Questions and Answers on a Three-Helix Minibinder for a Clostridium DUF3892 Protein

The target is a DUF3892 domain-containing protein from Clostridium, and the binder is a 72-residue minibinder.

Target sequence: MEENLKITKLVKQGGRIVGYELSNGHQIDKTAAVYMTKSGEITNVTLINNFDGSVGLAPYDKNLKDLPVIVIHS
Starting binder sequence: NNLSPEERARQELLPYIERLKELHKRLKKAGGKERKRIKRQMKKVKKEVMKIIRKNGLDQEEVIQEHLPYMQ

In silico complex, binder last:
Amino acid sequence: MEENLKITKLVKQGGRIVGYELSNGHQIDKTAAVYMTKSGEITNVTLINNFDGSVGLAPYDKNLKDLPVIVIHS
Amino acid sequence: NNLSPEERARQELLPYIERLKELHKRLKKAGGKERKRIKRQMKKVKKEVMKIIRKNGLDQEEVIQEHLPYMQ
């Protein structure tokens, strides 16, 4: 509610989204992103119910596939 | 057959996605014990979808956004 952050990039590992980069340059994991979306700190996404029962995120204005991707390797 | 591996995976997903859409329509009209049964059926279908997603290196949020954006 006090901050207006946006998810600007995906962080992927092995083809799966494992985190996000925010408009302030910070990278966060999915758990933090869900919390910050619930609190209103992240404003360009909504919560969704994933197939496996976890909570995920979906942008209002763009498909996830259209965001820039940071790939990490294990 | 000239489908890419990703296109083949998405074709493998389609019957399960259509089943989820059908179950969702029924869920909107159902009450009581019928809702519980439909949710149980949907859970089973979602498990099969996840097997296909994992097998093919896809991401579940992307699949949901592409095929089921209004089922939340």

Q: Where does the starting design sit on the target?

A: Its centre is the target's F51, an exposed aromatic ring. L20 from helix 1, K46, V49, M50 and I53 from helix 2, and Q60, V63, I64 and L68 from helix 3 all lie against it. Around that greasy middle is a polar rim. The binder's D59 hydrogen-bonds to the backbone of the target's I17, E61 forms a salt bridge with K30, E62 forms one with K12, and Q60 hydrogen-bonds to D52 and to the backbone of F51 and D52. Every structure and every outcome below is a computer's estimate from predicted interfaces; nobody has measured any of this binding. Each mutant is compared with the parent, the best design so far.

1. Q: Q65 on helix 3 hydrogen-bonds through its side chain to the backbone of the target's K62 and L64, and rests against N63 and L64. The replacement is Q65N, which keeps the amide but shortens the chain. Is this mutant predicted to bind the target more tightly than the parent does?

A: No, just as tightly, by the prediction, so the parent stays as it is. N65 reaches different partners: its side chain hydrogen-bonds to the backbone of the target's L57, it touches A58 and L64, and its own backbone hydrogen-bonds to N63. One set of polar contacts seems to stand in for another.

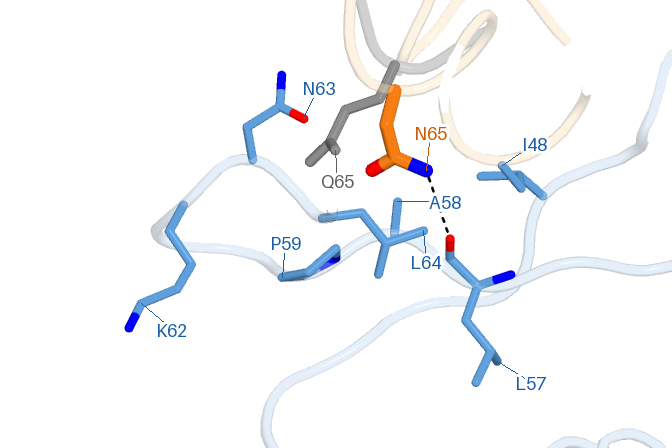
Close-up of Q65N, with the old side chain gray, the new one orange and the target's I48, L57, A58, P59, K62, N63 and L64 blue. Dashes in these pictures mark polar contacts in a single prediction; the discussion ignores those that don't recur across predictions.

2. Q: Three replacements come together: E12A, I64P and P69Q. E12 on helix 1 and P69 on helix 3 have no steady contact with the target, while I64 on helix 3 lies against the target's I48, N50 and F51. Does the mutant hold on to the target more tightly in the model?

A: Seemingly not; its predicted grip loosens severely, and the parent stays. The model no longer places the binder with any confidence, so there are no new contacts to read. Proline tends to disrupt a helix, which makes I64P a likely culprit, but the three replacements are not separated.

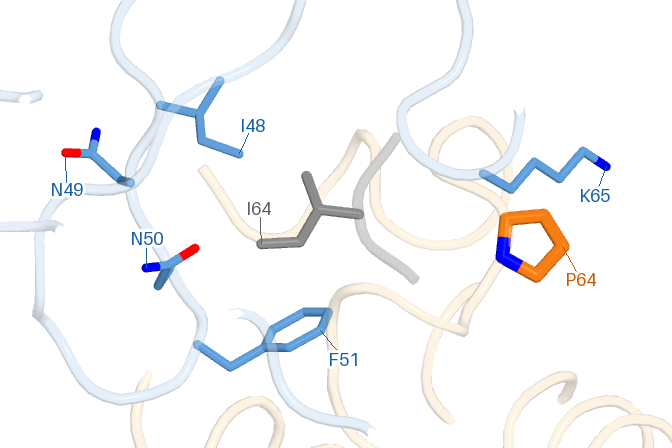
Close-up of I64P, the mutant laid onto the earlier design's pose, with the target's I48, N49, N50, F51 and K65.

3. Q: E66 on helix 3 has no steady contact with the target. The replacement is E66D, the same charge on a shorter side chain. Which direction is binding predicted to move?

A: Downward, plainly, and the parent is kept. Yet D66 gains a salt bridge with the target's K65. Nearby, the binder's E62 shifts its contact from L64 to K65. The contacts alone don't explain the loss: a new salt bridge on the list is no guarantee of a better predicted interface.

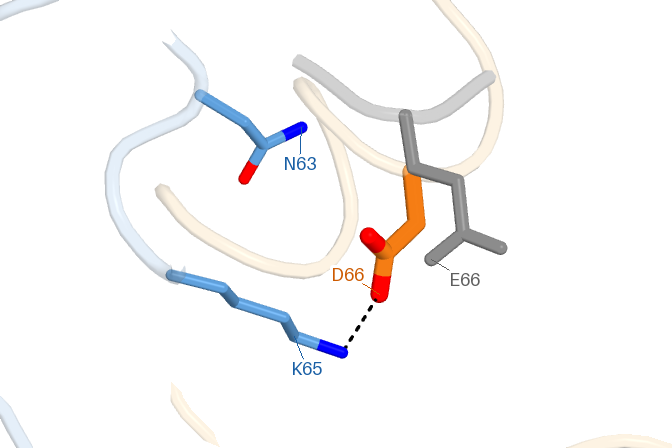
Close-up of E66D, with the target's N63 and K65.

4. Q: Now M50R, I64W and Q65V are made together. M50 on helix 2 touches the target's F51 and D52, I64 covers I48, N50 and F51, and Q65 makes the hydrogen bonds to the backbone of K62 and L64. Is the mutant predicted to bind more tightly than the parent does?

A: No, far less tightly, and the parent stays. The model gives no reliable placement. The set puts a charge and a large ring system where medium-sized nonpolar side chains sat, and valine cannot replace glutamine's side-chain hydrogen bonds. Any of these could hurt; the trial can't say which does.

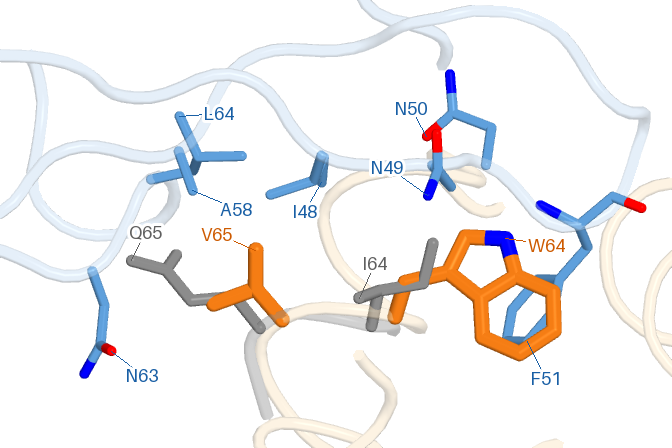
Close-up of Q65V and I64W, the mutant laid onto the earlier design's pose, with the target's I48, N49, N50, F51, A58, N63 and L64.

5. Q: Q65N and E66D return, joined by H67F. Q65 still makes its hydrogen bonds to the target's backbone, while E66 and H67 have no steady contact. Does the Q65N/E66D/H67F mutant hold on more tightly in the model?

A: Seemingly yes, by a plain margin, and it becomes the parent, carrying N65, D66 and F67. N65 hydrogen-bonds to the backbone of the target's L57, and D66 pairs with K65 and also hydrogen-bonds to N63. The binder's E61 gains contact with I17 and L64. F67 itself touches nothing steadily. Since Q65N alone is flat and E66D alone is worse, the gain comes from H67F or from the combination, and the contacts don't settle which.

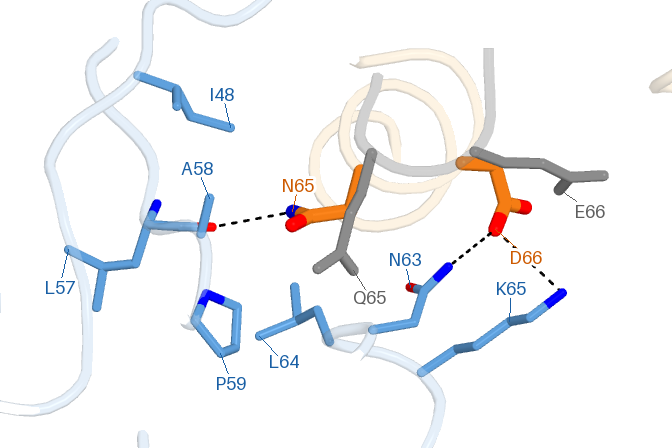
Close-up of Q65N and E66D, with the target's I48, L57, A58, P59, N63, L64 and K65.

6. Q: The next replacements are L20F, L58F and E61D. L20 lies on the target's F51, and L58, in the loop before helix 3, only grazes G15. E61 does much more: it pairs with K30, hydrogen-bonds to Y20 and to the backbone of L57, and touches I17, G56 and L64. Which direction is binding predicted to move?

A: Downward, plainly, so the parent stays. F20 still covers F51, and the backbone of F58 hydrogen-bonds to R16. D61 keeps the K30 salt bridge and adds a hydrogen bond to N50, but its links to Y20 and L57 are gone. The binder's Q60 also loses its hydrogen bonds to the backbone of F51 and D52. Aspartate's shorter reach may be part of the cause, though three changes are mixed here.

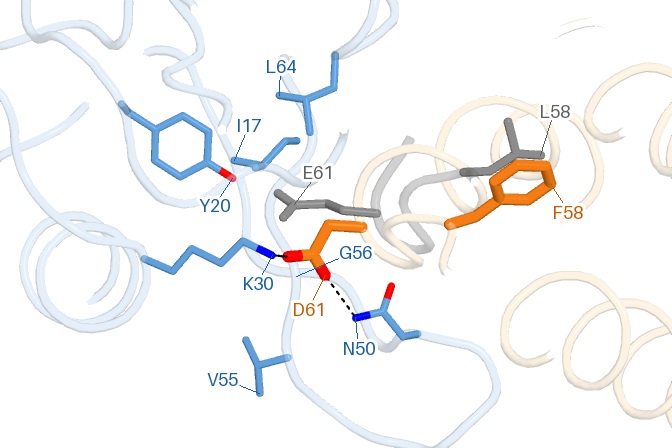
Close-up of E61D and L58F, with the target's I17, Y20, K30, N50, V55, G56 and L64.

7. Q: L58F is tried again, now with E61S and M71A. E61 has the same rich set of partners around K30 and Y20, L58 grazes G15, and M71, near the end of helix 3, only brushes F51. Is this mutant predicted to bind more tightly than the parent does?

A: No, far less tightly, and the parent is unchanged. The model finds no dependable pose. Serine has no charge to offer the target's K30, so E61S is a reasonable suspect, but it is not tested alone.

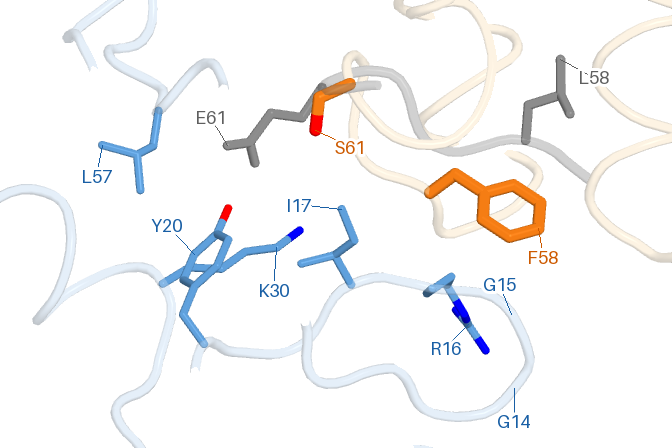
Close-up of E61S and L58F, with the target's G14, G15, R16, I17, Y20, K30 and L57.

8. Q: M50 on helix 2 lies against the target's F51. The single replacement is M50A. Does the mutant hold on to the target more tightly in the model?

A: Seemingly not; the predicted grip is far weaker, and M50 stays. A50 has no steady contact, and the binder's D66 also loses its packing against K65. Alanine is much smaller than methionine, so the likely reason is nonpolar surface lost beside F51.

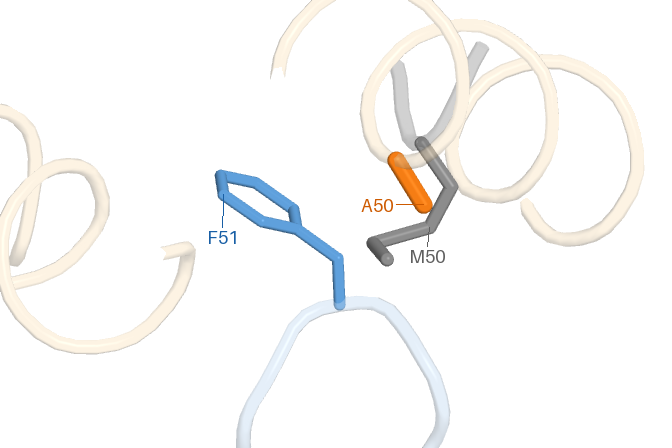
Close-up of M50A, with the target's F51.

9. Q: K46E, L58N and D66Q are made together. K46 on helix 2 lies along the target's F51, L58 grazes G15, and D66 pairs with K65 and hydrogen-bonds to N63. Which direction is binding predicted to move?

A: Downward, by a large margin; the parent stays. No trustworthy pose comes back. D66Q removes the negative charge that faces the target's K65, which probably costs something, but its share can't be told apart from that of K46E or L58N.

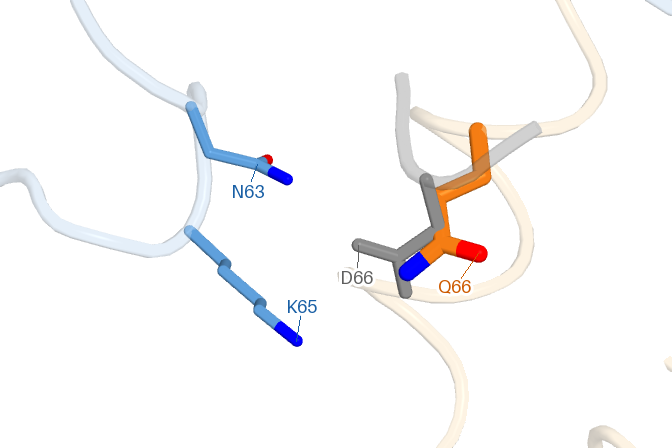
Close-up of D66Q, the mutant laid onto the earlier design's pose, with the target's N63 and K65.

10. Q: Q60, at the start of helix 3, touches the target's N50 and hydrogen-bonds to D52 and to the backbone of F51 and D52. The only replacement is Q60R. Is the mutant predicted to bind more tightly than the parent does?

A: No, far less tightly, and Q60 stays. The model loses confidence in the placement altogether. Arginine might look attractive beside the acidic D52, but it is longer and charged, and it probably doesn't fit where the neutral glutamine does. Here the change stands alone, so the predicted loss belongs to it.

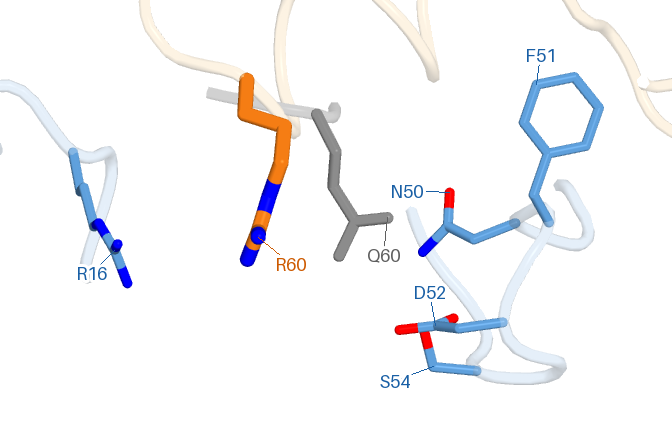
Close-up of Q60R, with the target's R16, N50, F51, D52 and S54.

11. Q: Three helix 3 replacements come next: E61N, E62P and L68I. E61 is the many-partnered residue at K30 and Y20, E62 pairs with the target's K12 and touches I17, and L68 only skims A58. Does the mutant hold on more tightly in the model?

A: Seemingly not; its predicted grip loosens drastically, and the parent remains. There is no reliable pose to inspect. Two negative charges facing lysines disappear, and a proline enters the helix. Either could plausibly do the damage, and the trial doesn't separate them.

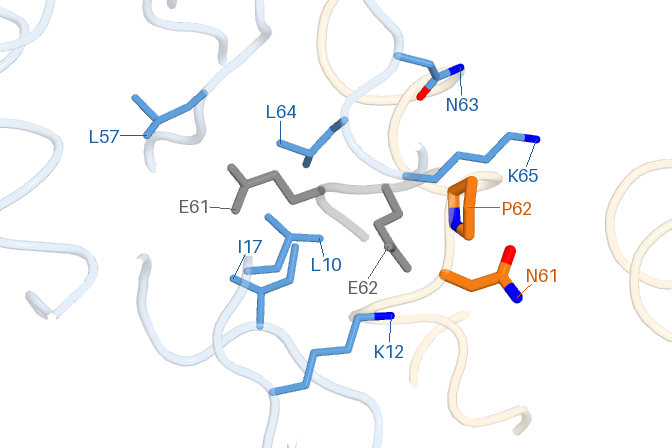
Close-up of E61N and E62P, the mutant laid onto the earlier design's pose, with the target's L10, K12, I17, L57, N63, L64 and K65.

12. Q: The replacements are E6W, E61Y and D66Y. In the parent, E6 on helix 1 and D66 on helix 3 both pair with the target's K65, while E61 pairs with K30. Which direction is binding predicted to move?

A: Downward, and far; the parent stays. Once more the model can't settle on a pose. All three replacements swap an acid for a large aromatic residue, leaving K30 and K65 without those partners. That loss of charge is the likeliest reason, with the blame unshared out among the three.

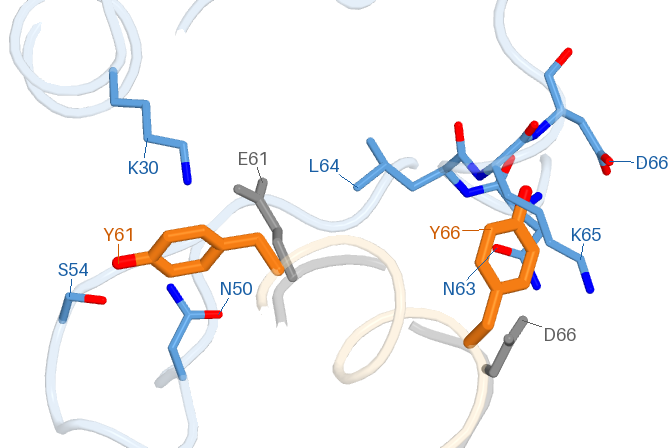
Close-up of E61Y and D66Y, the mutant laid onto the earlier design's pose, with the target's K30, N50, S54, N63, L64, K65 and D66.

13. Q: M50A comes back, this time with I64A and P69E. M50 lies on the target's F51, I64 covers I48, N50 and F51, and P69 has no steady contact. Is the mutant predicted to bind more tightly than the parent does?

A: Yes, plainly more tightly, so A50, A64 and E69 join the parent. A50 now touches F51 and D52, and A64 keeps only N50. The binder's F67 reaches F51 and L68 reaches I48, while Q60 gives up its hydrogen bonds around D52. M50A alone is far worse, so its effect depends on its companions. Perhaps two smaller side chains let the helices settle closer, but the trial doesn't show which partner matters.

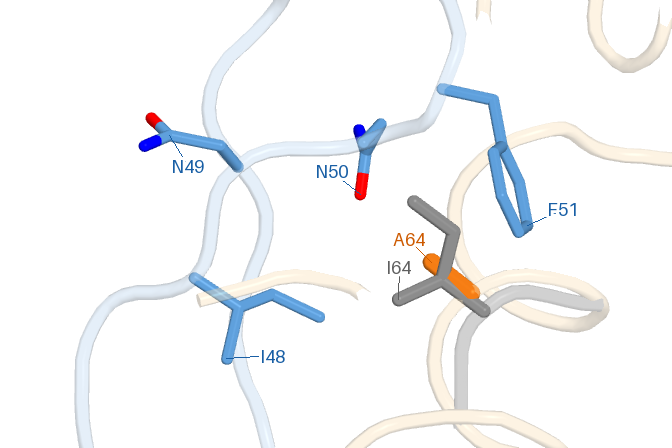
Close-up of I64A, with the target's I48, N49, N50 and F51.

14. Q: E6D, N65E and F67Y are combined. E6 now only grazes the target's K65, N65 hydrogen-bonds to the backbone of L57 and touches A58 and L64, and F67 lies on F51. Does the mutant hold on more tightly in the model?

A: Seemingly not; the predicted grip is plainly weaker, and the parent stays. D6 touches nothing steadily. E65 turns to N63 and L64, hydrogen-bonding to the backbone of L64 and losing the link to L57. Y67 still covers F51. The lost L57 link may matter, but the three changes are not separated.

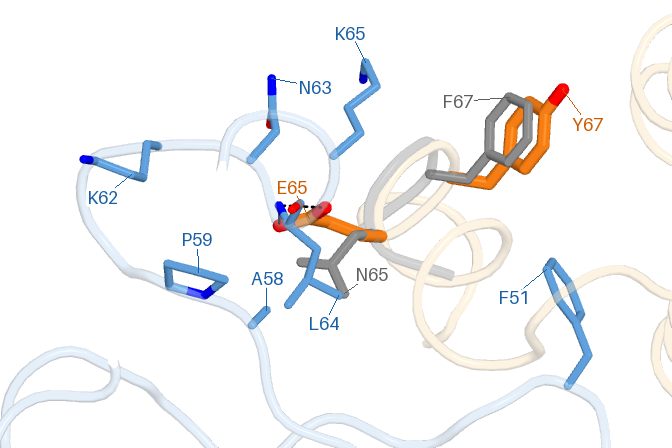
Close-up of N65E and F67Y, with the target's F51, A58, P59, K62, N63, L64 and K65.

15. Q: The replacements are A50V, D59V and E61N. A50 touches the target's F51 and D52, D59 in the loop hydrogen-bonds to the backbone of I17 and touches R16, and E61 holds K30, Y20 and the backbone of L57. Which direction is binding predicted to move?

A: Downward, by a large margin, and the parent is kept. The pose is not one the model trusts. Valine can't make D59's side-chain hydrogen bond, and asparagine lacks E61's charge, so polar anchoring is probably lost at two places, with A50V a third possible cause.

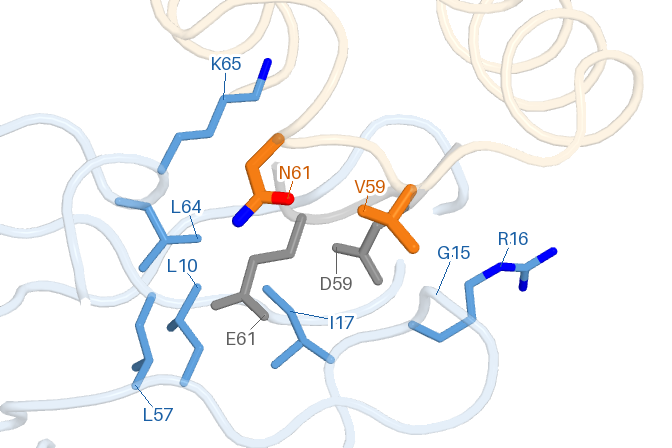
Close-up of E61N and D59V, the mutant laid onto the earlier design's pose, with the target's L10, G15, R16, I17, L57, L64 and K65.

16. Q: The binder's own I17, on helix 1, makes only a marginal contact with the target's F51. The single replacement is I17F. Is the mutant predicted to bind more tightly than the parent does?

A: Yes, plainly more tightly, and F17 joins the parent. F17 now lies firmly against F51, and L20 beside it does too. The backbone of L58 hydrogen-bonds to R16, and Q60 regains a hydrogen bond to the backbone of D52. M71 loses its contacts with N50 and F51. A larger aromatic side chain likely covers the target's ring better, and here the predicted gain belongs to one change.

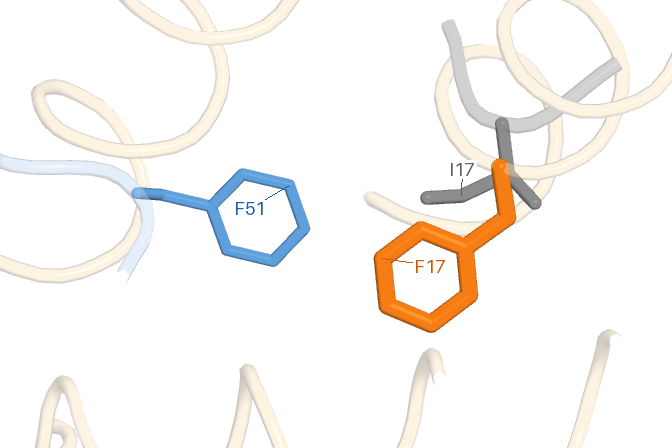
Close-up of I17F, with the target's F51.

17. Q: V63 on helix 3 lies against the target's F51. The replacement is V63I, slightly larger and just as nonpolar. Does the mutant hold on more tightly in the model?

A: Seemingly not; its predicted grip stays similar, and V63 is kept. I63 makes the same contact with F51. The extra carbon appears to add nothing useful, and nothing harmful either.

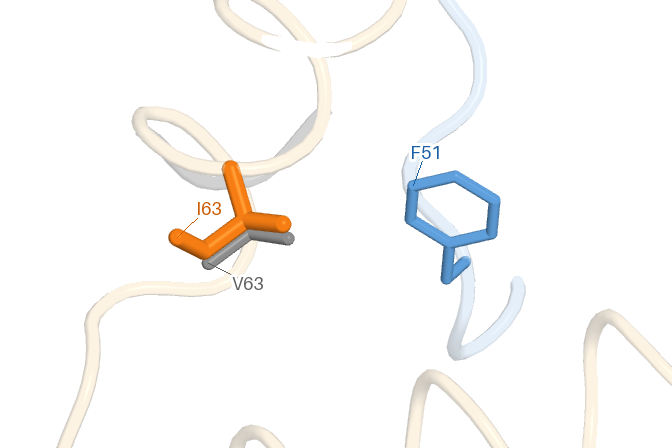
Close-up of V63I, with the target's F51.

18. Q: E69, near the end of helix 3, hydrogen-bonds to the target's N63. The replacement is E69D, one carbon shorter. Which direction is binding predicted to move?

A: Nowhere; it stays flat in the prediction, and E69 is kept. D69 only just meets N63, probably because it is shorter. This hydrogen bond, at the edge of the site, seems to carry little weight.

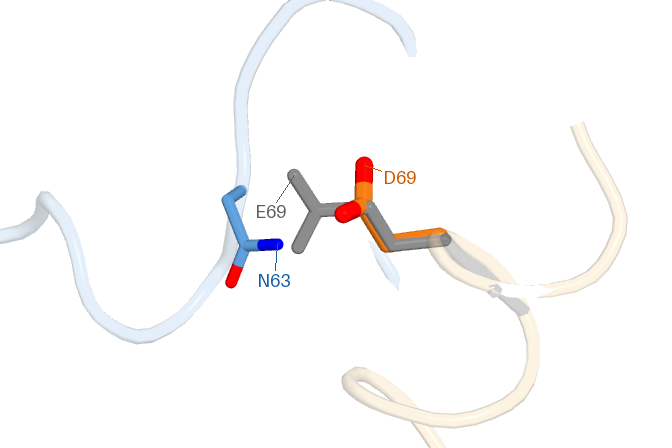
Close-up of E69D, with the target's N63.

19. Q: A50V, Q60F and E61K come together. A50 touches the target's F51 and D52, Q60 touches N50 and D52 and hydrogen-bonds to the backbone of D52, and E61 pairs with K30. Is the mutant predicted to bind more tightly than the parent does?

A: No, far less tightly, and the parent stands. The binder shifts to a different pose. V50 makes only a faint contact with F51, F60 lies on F51, and K61 has no steady partner. A positive charge at 61 should be repelled by the target's K30, a likely contributor among three changes.

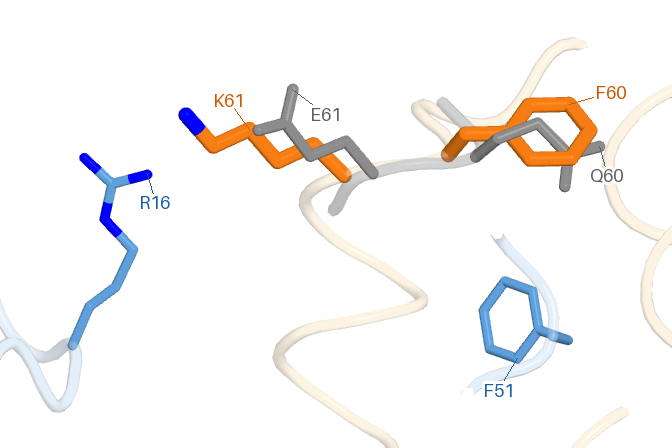
Close-up of E61K and Q60F, the old binder laid onto the new pose, with the target's R16 and F51.

Q: Which design is the overall best?

A: The mutant from trial 16. It differs from the start by I17F, M50A, I64A, Q65N, E66D, H67F and P69E, and it is predicted to bind far better than the start.

Final binder sequence: NNLSPEERARQELLPYFERLKELHKRLKKAGGKERKRIKRQMKKVKKEVAKIIRKNGLDQEEVANDFLEYMQ

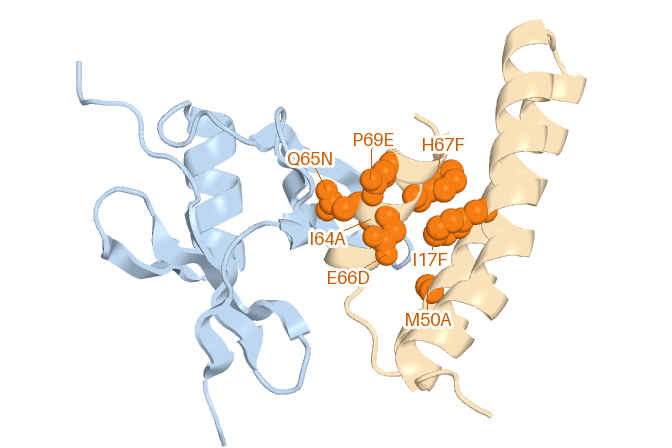
The whole final complex, with the target pale blue, the binder pale orange and the side chains that differ from the start shown as orange spheres.

Q: What does this target want from a binder?

A: The predictions favor a nonpolar cover over the target's F51, with a polar, mostly acidic rim around it. In the final model F17, L20, V49, A50, I53, V63 and F67 make the cover, along with the length of K46. Position 17 gives the clearest lesson, since phenylalanine helps there on its own. Position 63 accepts valine or isoleucine equally.

Positions 50 and 64 depend on each other or on their surroundings. Alanine at 50 fails alone but succeeds alongside I64A and P69E, so small side chains there are best considered as a set. Valine at 50 appears only in losing combinations, as do proline and tryptophan at 64.

On the rim, Q60 looks worth keeping: arginine there fails alone, and phenylalanine fails in company. E61 faces K30 and Y20, and every set that replaces it loses, even the one with aspartate, though never in isolation. Acids at 59, 62 and 66 suit the backbone of I17, K12 and K65 in turn. The evidence for 59 and 62 comes only from combinations, and aspartate at 66 is worse alone yet part of a winning set. Asparagine at 65 is safe, and the hydrogen bond from 69 looks optional.

What to avoid, on these predictions, is proline within helix 3, positive charge facing K30, and the loss of acids near the target's lysines. Above all, a replacement is best judged in its context, because the same change can fail in one parent and belong to a success in another.